# Substitutions in a nanobody against an excisionase-family protein

The starting design is a 120-residue nanobody (VHH) that sits against the helices and adjoining loops of its target, an excisionase-family DNA binding domain-containing protein from Acidobacteriaceae. All structures and binding outcomes here come from computation, not measurement.

Target sequence: MPSDLYGIEDQNAPGKKPPASAGGFVPERLLDSDEAAKIMNVHPKTLQKLARKGIVRGVHVGKLWRFRASTIEDWIQRQLAS

Starting design: QLQLVESGGGLVQPGGSLRLSCEASGFTSSSSITGWYRQAPGKQRELVAYINPGGYTNYADSVKGRFTISRDNAKNTVYLQMNSLRPEDTAIYYCAKLEFLPGDRFESYWGKGTPVTVSS

Co-folded model of the target and the binder:
Amino acid sequence: MPSDLYGIEDQNAPGKKPPASAGGFVPERLLDSDEAAKIMNVHPKTLQKLARKGIVRGVHVGKLWRFRASTIEDWIQRQLAS
Amino acid sequence: QLQLVESGGGLVQPGGSLRLSCEASGFTSSSSITGWYRQAPGKQRELVAYINPGGYTNYADSVKGRFTISRDNAKNTVYLQMNSLRPEDTAIYYCAKLEFLPGDRFESYWGKGTPVTVSS
């Protein structure tokens, strides 16, 4: 939820959304399989396979996968560096 | 064989600009993640920036606002525009390309690097 049109989203803004997050870090937006796969340059089915194998960390919420953007970015950096 | 060739490095004064190029040849697709890494003497290699085929970019915090990664698919080339250069940007700059292979495998390819020196 943006706090205004010109600001970067303020994830620490008090009272705007009930936080469920553990304290000490800024909550990160979660990506669905389509979004994350585009960033990784793979098909969504490939990403889901990698997630089931534990190669790319994700959370399975019901039948849906969610990925932290930082997890996807870190994975990309590790693959490029390897 | 697959090859990445970096160019555009050199000696520049602080506050100056350079544009690095990474030309790829022998790859079957221009649609892969390509990035720039750098390594200063005595330091570990670190990410500078990467770009995916859709234009998604990521930058190291130390270069945000000063460096811009871009690509030209027709030329199989990725660029790094480096502005407001500082002495701490002195390093060998390497291009790396991430290929997705059959069997859900990934392989990175690296160029030989292009040296950048920022010194008065």

Residues are numbered sequentially along each chain, not by an antibody scheme. The binder's Ile33 in CDR1 and Tyr50 in CDR2 rest on target Ile76 and Leu80, while other CDR2 residues hydrogen bond to target Glu73 and the backbone of Lys38 and Ile39. CDR3 covers a surface that includes target Val42, Leu50, Trp75 and Gln79, and framework residues meet the end of the target's last helix.

## Threonine 57 to phenylalanine

Is predicted binding to the target worse or better with threonine 57 to phenylalanine?

Result: Worse. This CDR2 threonine has no stable contact with the target, and the mutant cannot be placed reliably, so the contacts do not explain the loss. The starting design stays.

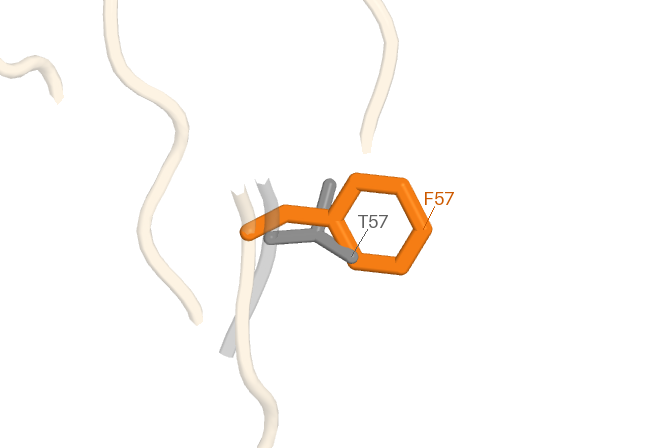
Threonine 57 to phenylalanine, overlaid on the earlier pose, with the old side chain gray and the new one orange; target residues, blue in close-ups, are too distant to appear. In every panel, a dashed line is a polar contact in that particular model; the text follows the consensus of the predictions, so the two can differ.

## Serine 108 to threonine

Is serine 108 to threonine predicted to be harmful or helpful?

Result: Helpful, apparently. In CDR3, the serine touches target Leu80 and hydrogen bonds to the backbone of Leu80 and Ser82. Threonine bonds instead to the backbone of target Gln79 and lies against Gln79 and Leu80. Its extra methyl group may improve the fit while preserving a hydroxyl.

Elsewhere, binder Ala96 reaches target Leu80, and target Asn41 gains a hydrogen bond from binder Ser31 while losing touch with binder Ile33. The substitution is kept.

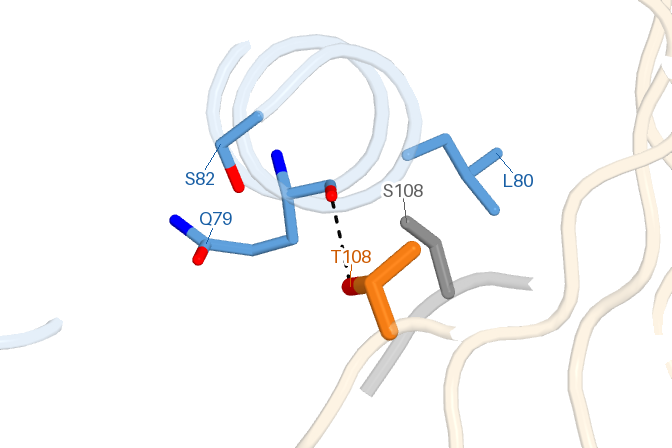
Serine 108 to threonine, with target Gln79, Leu80 and Ser82.

## Tyrosine 50 to phenylalanine

Should I expect tyrosine 50 to phenylalanine to leave binding intact, or change it?

Result: Expect a change for the better. Without its hydroxyl, this CDR2 ring keeps its contacts with target Ile76 and Leu80 and adds Glu73 and Gln77, suggesting that a nonpolar ring settles more easily against the helix. Binder Asn58 gains a hydrogen bond to target Gln77, although binder Ser31 loses its new one. This mutant becomes the best design so far.

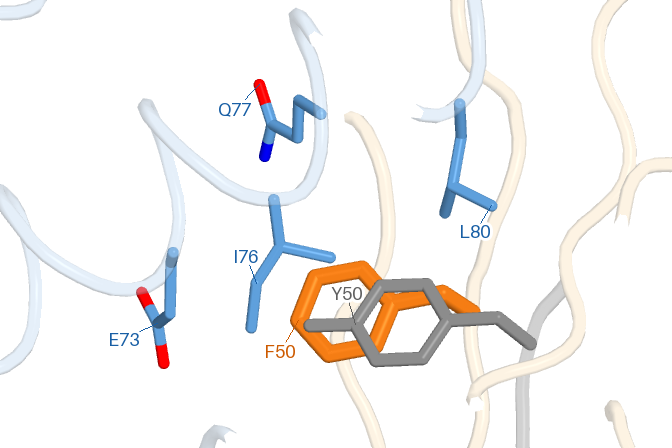
Tyrosine 50 to phenylalanine, with target Glu73, Ile76, Gln77 and Leu80.

## Leucine 98 to arginine

Is modelled binding worse or better with leucine 98 to arginine?

Result: Far worse. The CDR3 leucine lies against target Trp75 and Gln79, whereas the mutant has no dependable pose. A long, charged side chain probably suits this packed position poorly. Leucine stays.

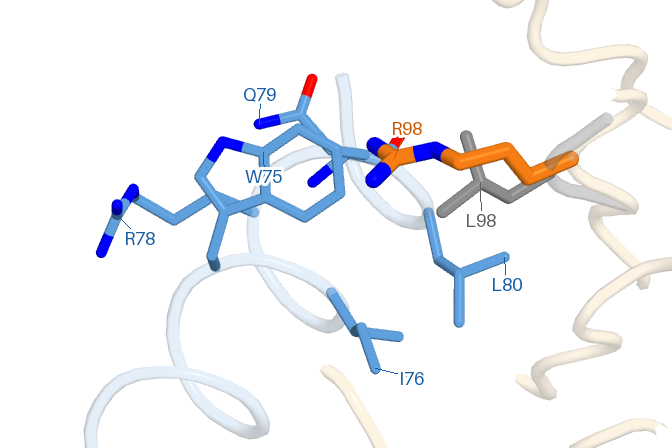
Leucine 98 to arginine, overlaid on the earlier pose, with target Trp75, Ile76, Arg78, Gln79 and Leu80.

## Serine 30 to glycine and aspartate 104 to tyrosine

Are serine 30 to glycine and aspartate 104 to tyrosine together predicted to harm or help?

Result: Harm, apparently. Position 30 in CDR1 makes no lasting target contact either way. In CDR3, tyrosine keeps the aspartate's contact with target Lys49 and adds Thr46. Binder Phe106 gains target Gln79, while binder Ala96 loses target Leu80. Removing a negative charge beside a lysine could be costly, as could loosening a loop with glycine, but the effects cannot be separated. Neither substitution is kept.

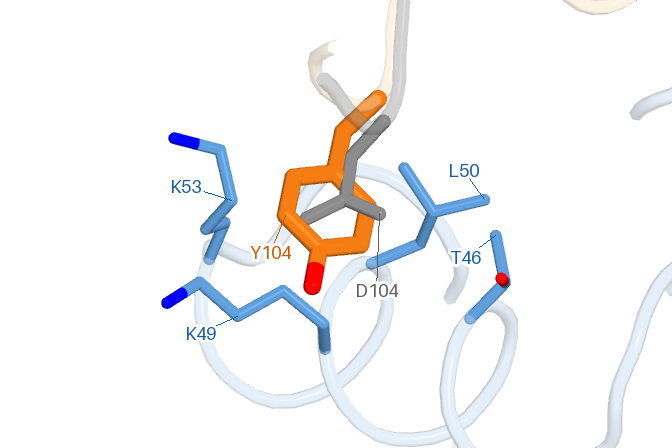
Aspartate 104 to tyrosine, with target Thr46, Lys49, Leu50 and Lys53.

## Threonine 57 to phenylalanine, in a new setting

With Thr108 and Phe50 now in the binder, should I expect threonine 57 to phenylalanine to leave binding intact, or change it?

Result: Expect it to stay about the same. Neither side chain engages the target steadily, though binder Asn52 picks up a contact with target Asn41. The earlier penalty seems to depend on the surrounding design. Threonine is retained.

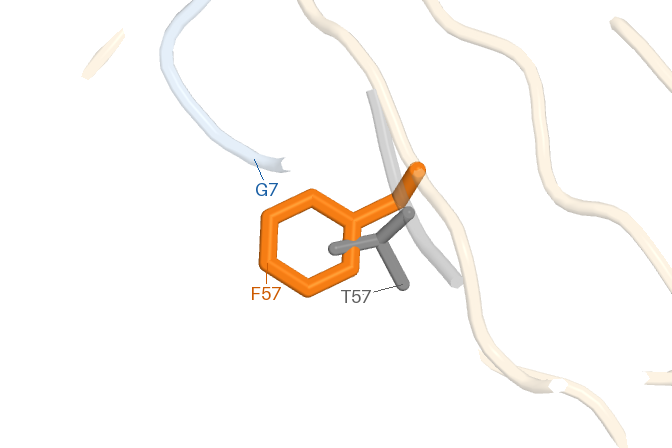
Threonine 57 to phenylalanine, with target Gly7.

## Proline 53 to asparagine and asparagine 58 to tyrosine

Is predicted binding worse or better with proline 53 to asparagine and asparagine 58 to tyrosine?

Result: Better. Both lie in CDR2. The proline rests on target Asn41, which its replacement only grazes. Tyrosine gives up hydrogen bonds to target Glu73 and Gln77 but still lies against Glu73. Binder Ser31 gains a hydrogen bond to the backbone of target Asn41, binder Asn52 also meets that residue, and binder Phe50 loses target Gln77.

The gain might come from the broad new ring or from a loop freed of proline; neither substitution can be credited alone. Both are carried forward.

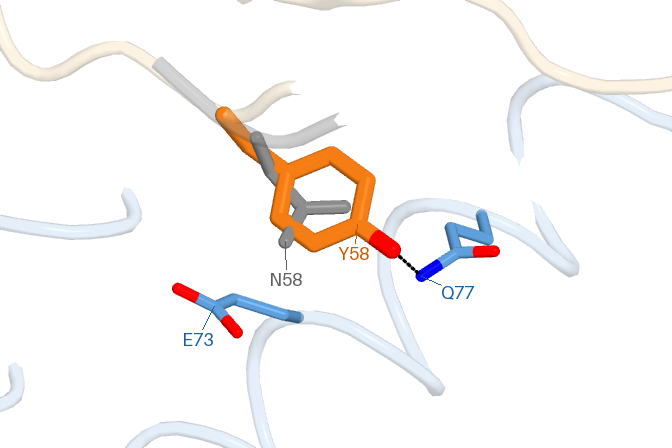
Asparagine 58 to tyrosine, with target Glu73 and Gln77.

## Leucine 98 to arginine and threonine 108 to glutamine

Is combining leucine 98 to arginine with threonine 108 to glutamine predicted to be harmful or helpful?

Result: Very harmful, apparently. The original CDR3 pair covers target Trp75, Gln79 and Leu80, and no trustworthy pose emerges for the mutant. Arginine already caused a large loss alone, so glutamine's part is unknown. Both are dropped.

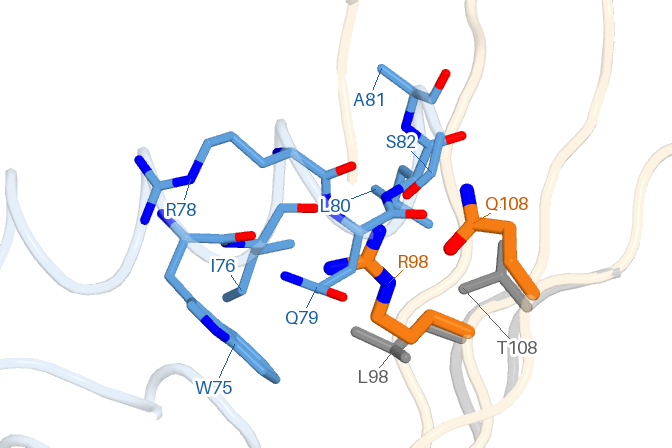
Leucine 98 to arginine and threonine 108 to glutamine, overlaid on the earlier pose, with target residues including Trp75, Gln79 and Leu80.

## Phenylalanine 106 to isoleucine

Should I expect phenylalanine 106 to isoleucine to leave binding intact, or change it?

Result: Expect a change for the worse. The CDR3 ring spans target Ile55 and Trp75. Isoleucine keeps Trp75 but meets target Leu50 in place of Ile55. It is still hydrophobic, so the ring's reach or flat shape probably matters. Phenylalanine stays.

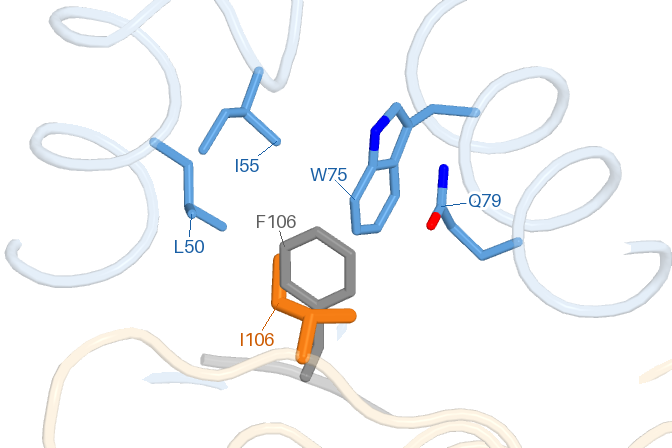
Phenylalanine 106 to isoleucine, with target Leu50, Ile55, Trp75 and Gln79.

## Serine 30 to aspartate and phenylalanine 50 to tyrosine

Is computed binding worse or better with serine 30 to aspartate and phenylalanine 50 to tyrosine?

Result: Worse. The binder's backbone at position 30 hydrogen bonds to target Asn41 with either side chain. Tyrosine keeps target Ile76 and Leu80 but loses Glu73. This agrees with the earlier preference for phenylalanine, though aspartate may contribute. The best design so far is unchanged.

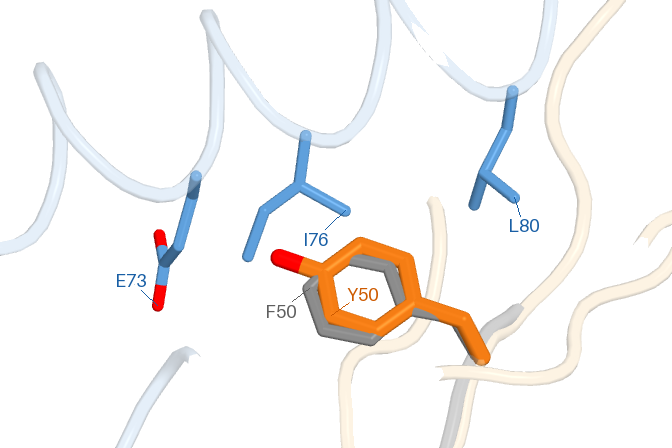
Phenylalanine 50 to tyrosine, with the old binder overlaid on the new pose, beside target Glu73, Ile76 and Leu80.

## Asparagine 52 to phenylalanine and tyrosine 58 to histidine

Are asparagine 52 to phenylalanine and tyrosine 58 to histidine together harmful or helpful to predicted binding?

Result: Very harmful, apparently. In CDR2, the asparagine hydrogen bonds to the backbone of target Lys38 and Ile39, and the tyrosine leans on target Glu73. The mutant's placement is uncertain. Phenylalanine's side chain cannot form those bonds, a plausible cause, but histidine may share the blame. Neither is kept.

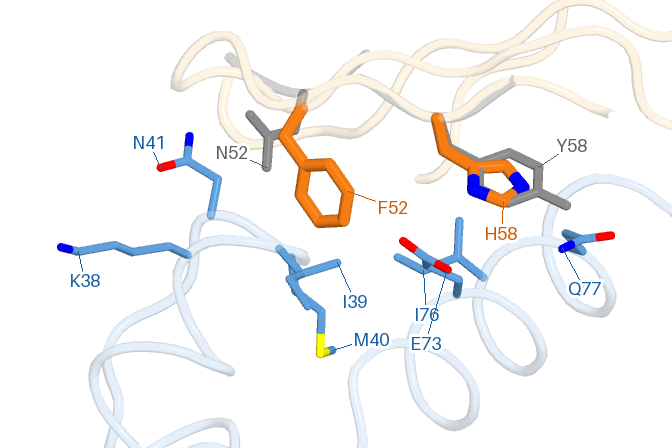
Asparagine 52 to phenylalanine and tyrosine 58 to histidine, overlaid on the earlier pose, with target residues including Lys38, Ile39, Asn41 and Glu73.

## Phenylalanine 100 to tyrosine

Should I expect phenylalanine 100 to tyrosine to leave binding intact, or change it?

Result: Expect a large change for the worse. This CDR3 phenylalanine nestles among target Met40, Val42 and Trp75, which tyrosine exchanges for Thr46. The hydrophobic patch probably cannot accommodate the polar hydroxyl. Other contacts shift too, with binder Phe106 trading target Ile55 for Met40. The mutant is set aside.

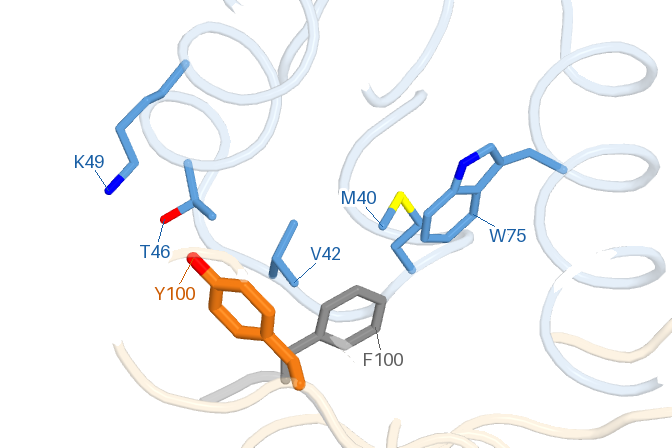
Phenylalanine 100 to tyrosine, with target Met40, Val42, Thr46, Lys49 and Trp75.

## Phenylalanine 106 to leucine

Is predicted binding worse or better with phenylalanine 106 to leucine?

Result: Far worse. Leucine holds target Trp75 but loses Ile55, and a new contact between binder Leu98 and target Leu80 does not compensate. Both aliphatic replacements miss Ile55, suggesting that the ring's span matters. Phenylalanine again stays.

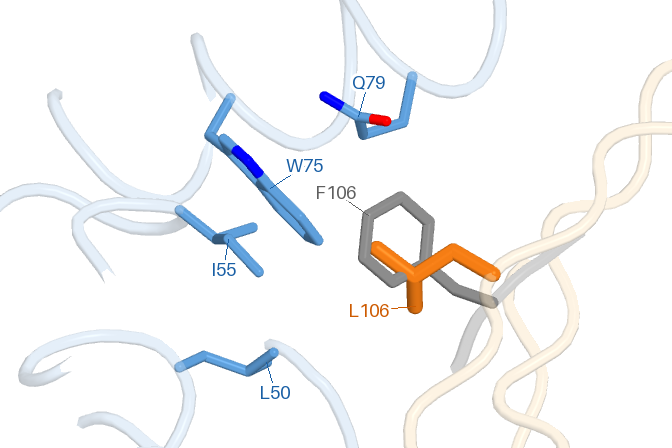
Phenylalanine 106 to leucine, with target Leu50, Ile55, Trp75 and Gln79.

## Phenylalanine 100 to valine

Is phenylalanine 100 to valine predicted to be harmful or helpful?

Result: Very harmful, apparently. Valine loses target Met40 and Trp75 and only brushes Asn41 and Val42, so it seems too short to fill the ring's place. Binder Asp104 gains a hydrogen bond to target Thr46, but binder Ser31 and Asn52 lose contacts with target Asn41. The substitution is dropped.

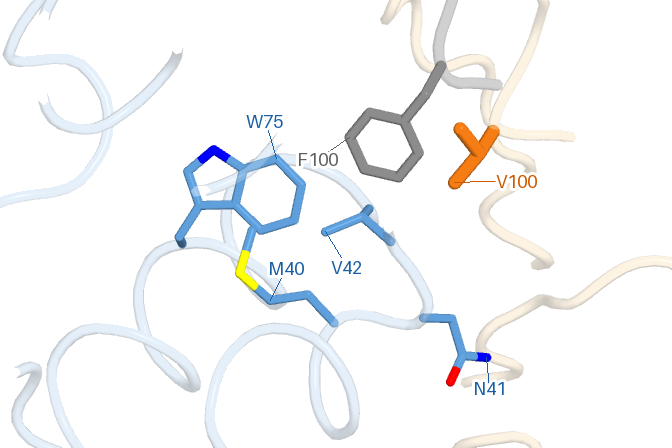
Phenylalanine 100 to valine, with target Met40, Asn41, Val42 and Trp75.

## Isoleucine 33 to tyrosine

Should I expect isoleucine 33 to tyrosine to leave binding intact, or change it?

Result: Expect it to become much worse. The CDR1 isoleucine fits against target Met40 and Ile76, and the mutant finds no convincing pose. Tyrosine may be too bulky or too polar for this spot. Isoleucine stays.

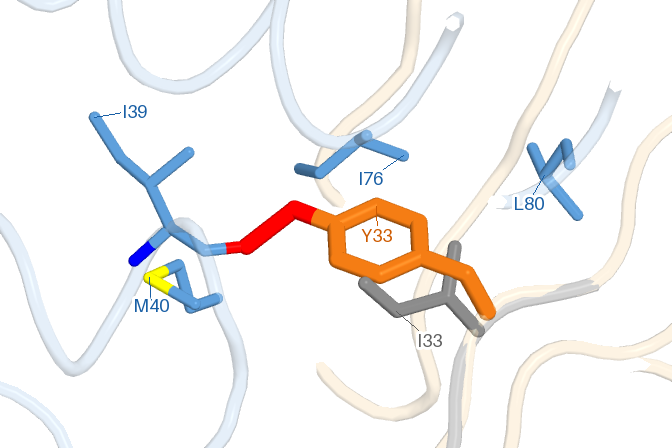
Isoleucine 33 to tyrosine, with target Ile39, Met40, Ile76 and Leu80.

## Phenylalanine 50 to leucine and threonine 108 to aspartate

Is modelled binding worse or better with phenylalanine 50 to leucine and threonine 108 to aspartate?

Result: Far worse. Both original residues touch target Leu80, and the mutant cannot be positioned with confidence. Leucine may cover less of the helix, and aspartate may bring charge against a nonpolar surface, but their shares are unknown. Neither is kept.

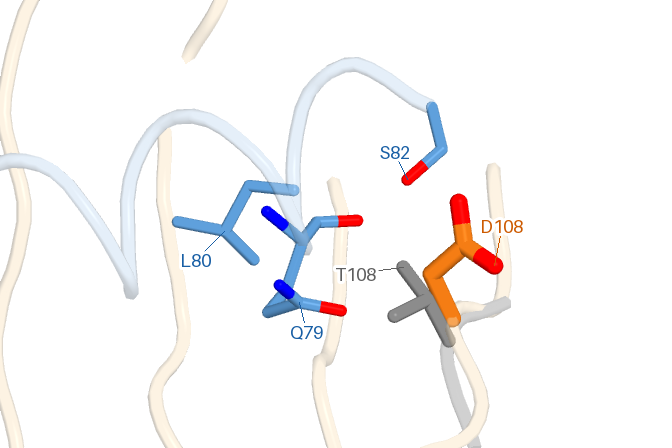
Threonine 108 to aspartate, overlaid on the earlier pose, with target Gln79, Leu80 and Ser82.

## Isoleucine 33 to aspartate

Is isoleucine 33 to aspartate harmful or helpful to predicted binding?

Result: Very harmful, apparently. No reliable pose emerges. Burying a charge where isoleucine meets target Met40 and Ile76 is probably costly. Together with the tyrosine mutant, this points to a need for a compact hydrophobic residue. Isoleucine is retained.

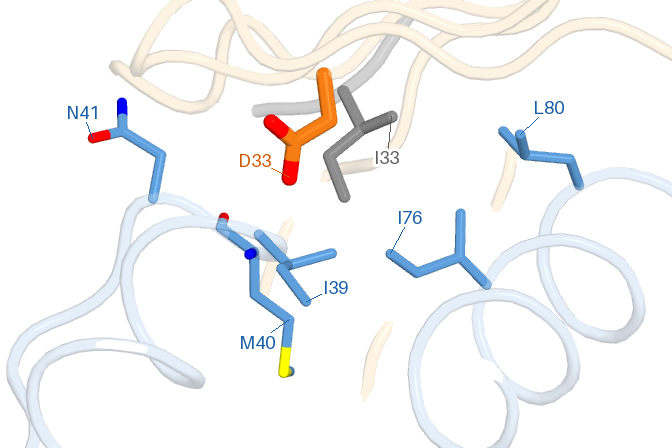
Isoleucine 33 to aspartate, overlaid on the earlier pose, with target Ile39, Met40, Asn41, Ile76 and Leu80.

## The resulting design

The best design overall carries serine 108 to threonine, tyrosine 50 to phenylalanine, proline 53 to asparagine and asparagine 58 to tyrosine. Its predicted binding is far better than the starting design's, and its interface is modelled with confidence.

Final sequence: QLQLVESGGGLVQPGGSLRLSCEASGFTSSSSITGWYRQAPGKQRELVAFINNGGYTYYADSVKGRFTISRDNAKNTVYLQMNSLRPEDTAIYYCAKLEFLPGDRFETYWGKGTPVTVSS

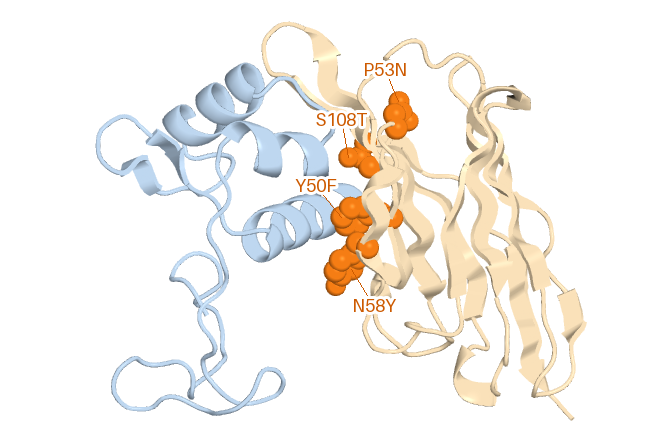
The whole final complex, with the target pale blue, the binder pale orange and side chains that differ from the start as orange spheres.

## What does this target want from a binder?

The predictions favor closely fitted hydrophobic side chains. Binder Phe100 covers target Met40, Val42 and Trp75, binder Phe106 spans target Ile55 and Trp75, and binder Phe50 lies along target Glu73, Ile76 and Leu80. The binder's aliphatic Ile33 and Leu98 complete this core.

Around it, they favor threonine at binder position 108, which combines packing with a hydrogen bond to the target's backbone. In CDR2 they favor the backbone-binding Asn52, along with Asn53 and an aromatic Tyr58, although evidence for these comes only from paired substitutions.

They argue against charge at binder positions 33 and 98, tyrosine at 33, 50 and 100, and smaller aliphatic side chains at 100 and 106. A ring at position 57, away from the steady contacts, brings no predicted benefit.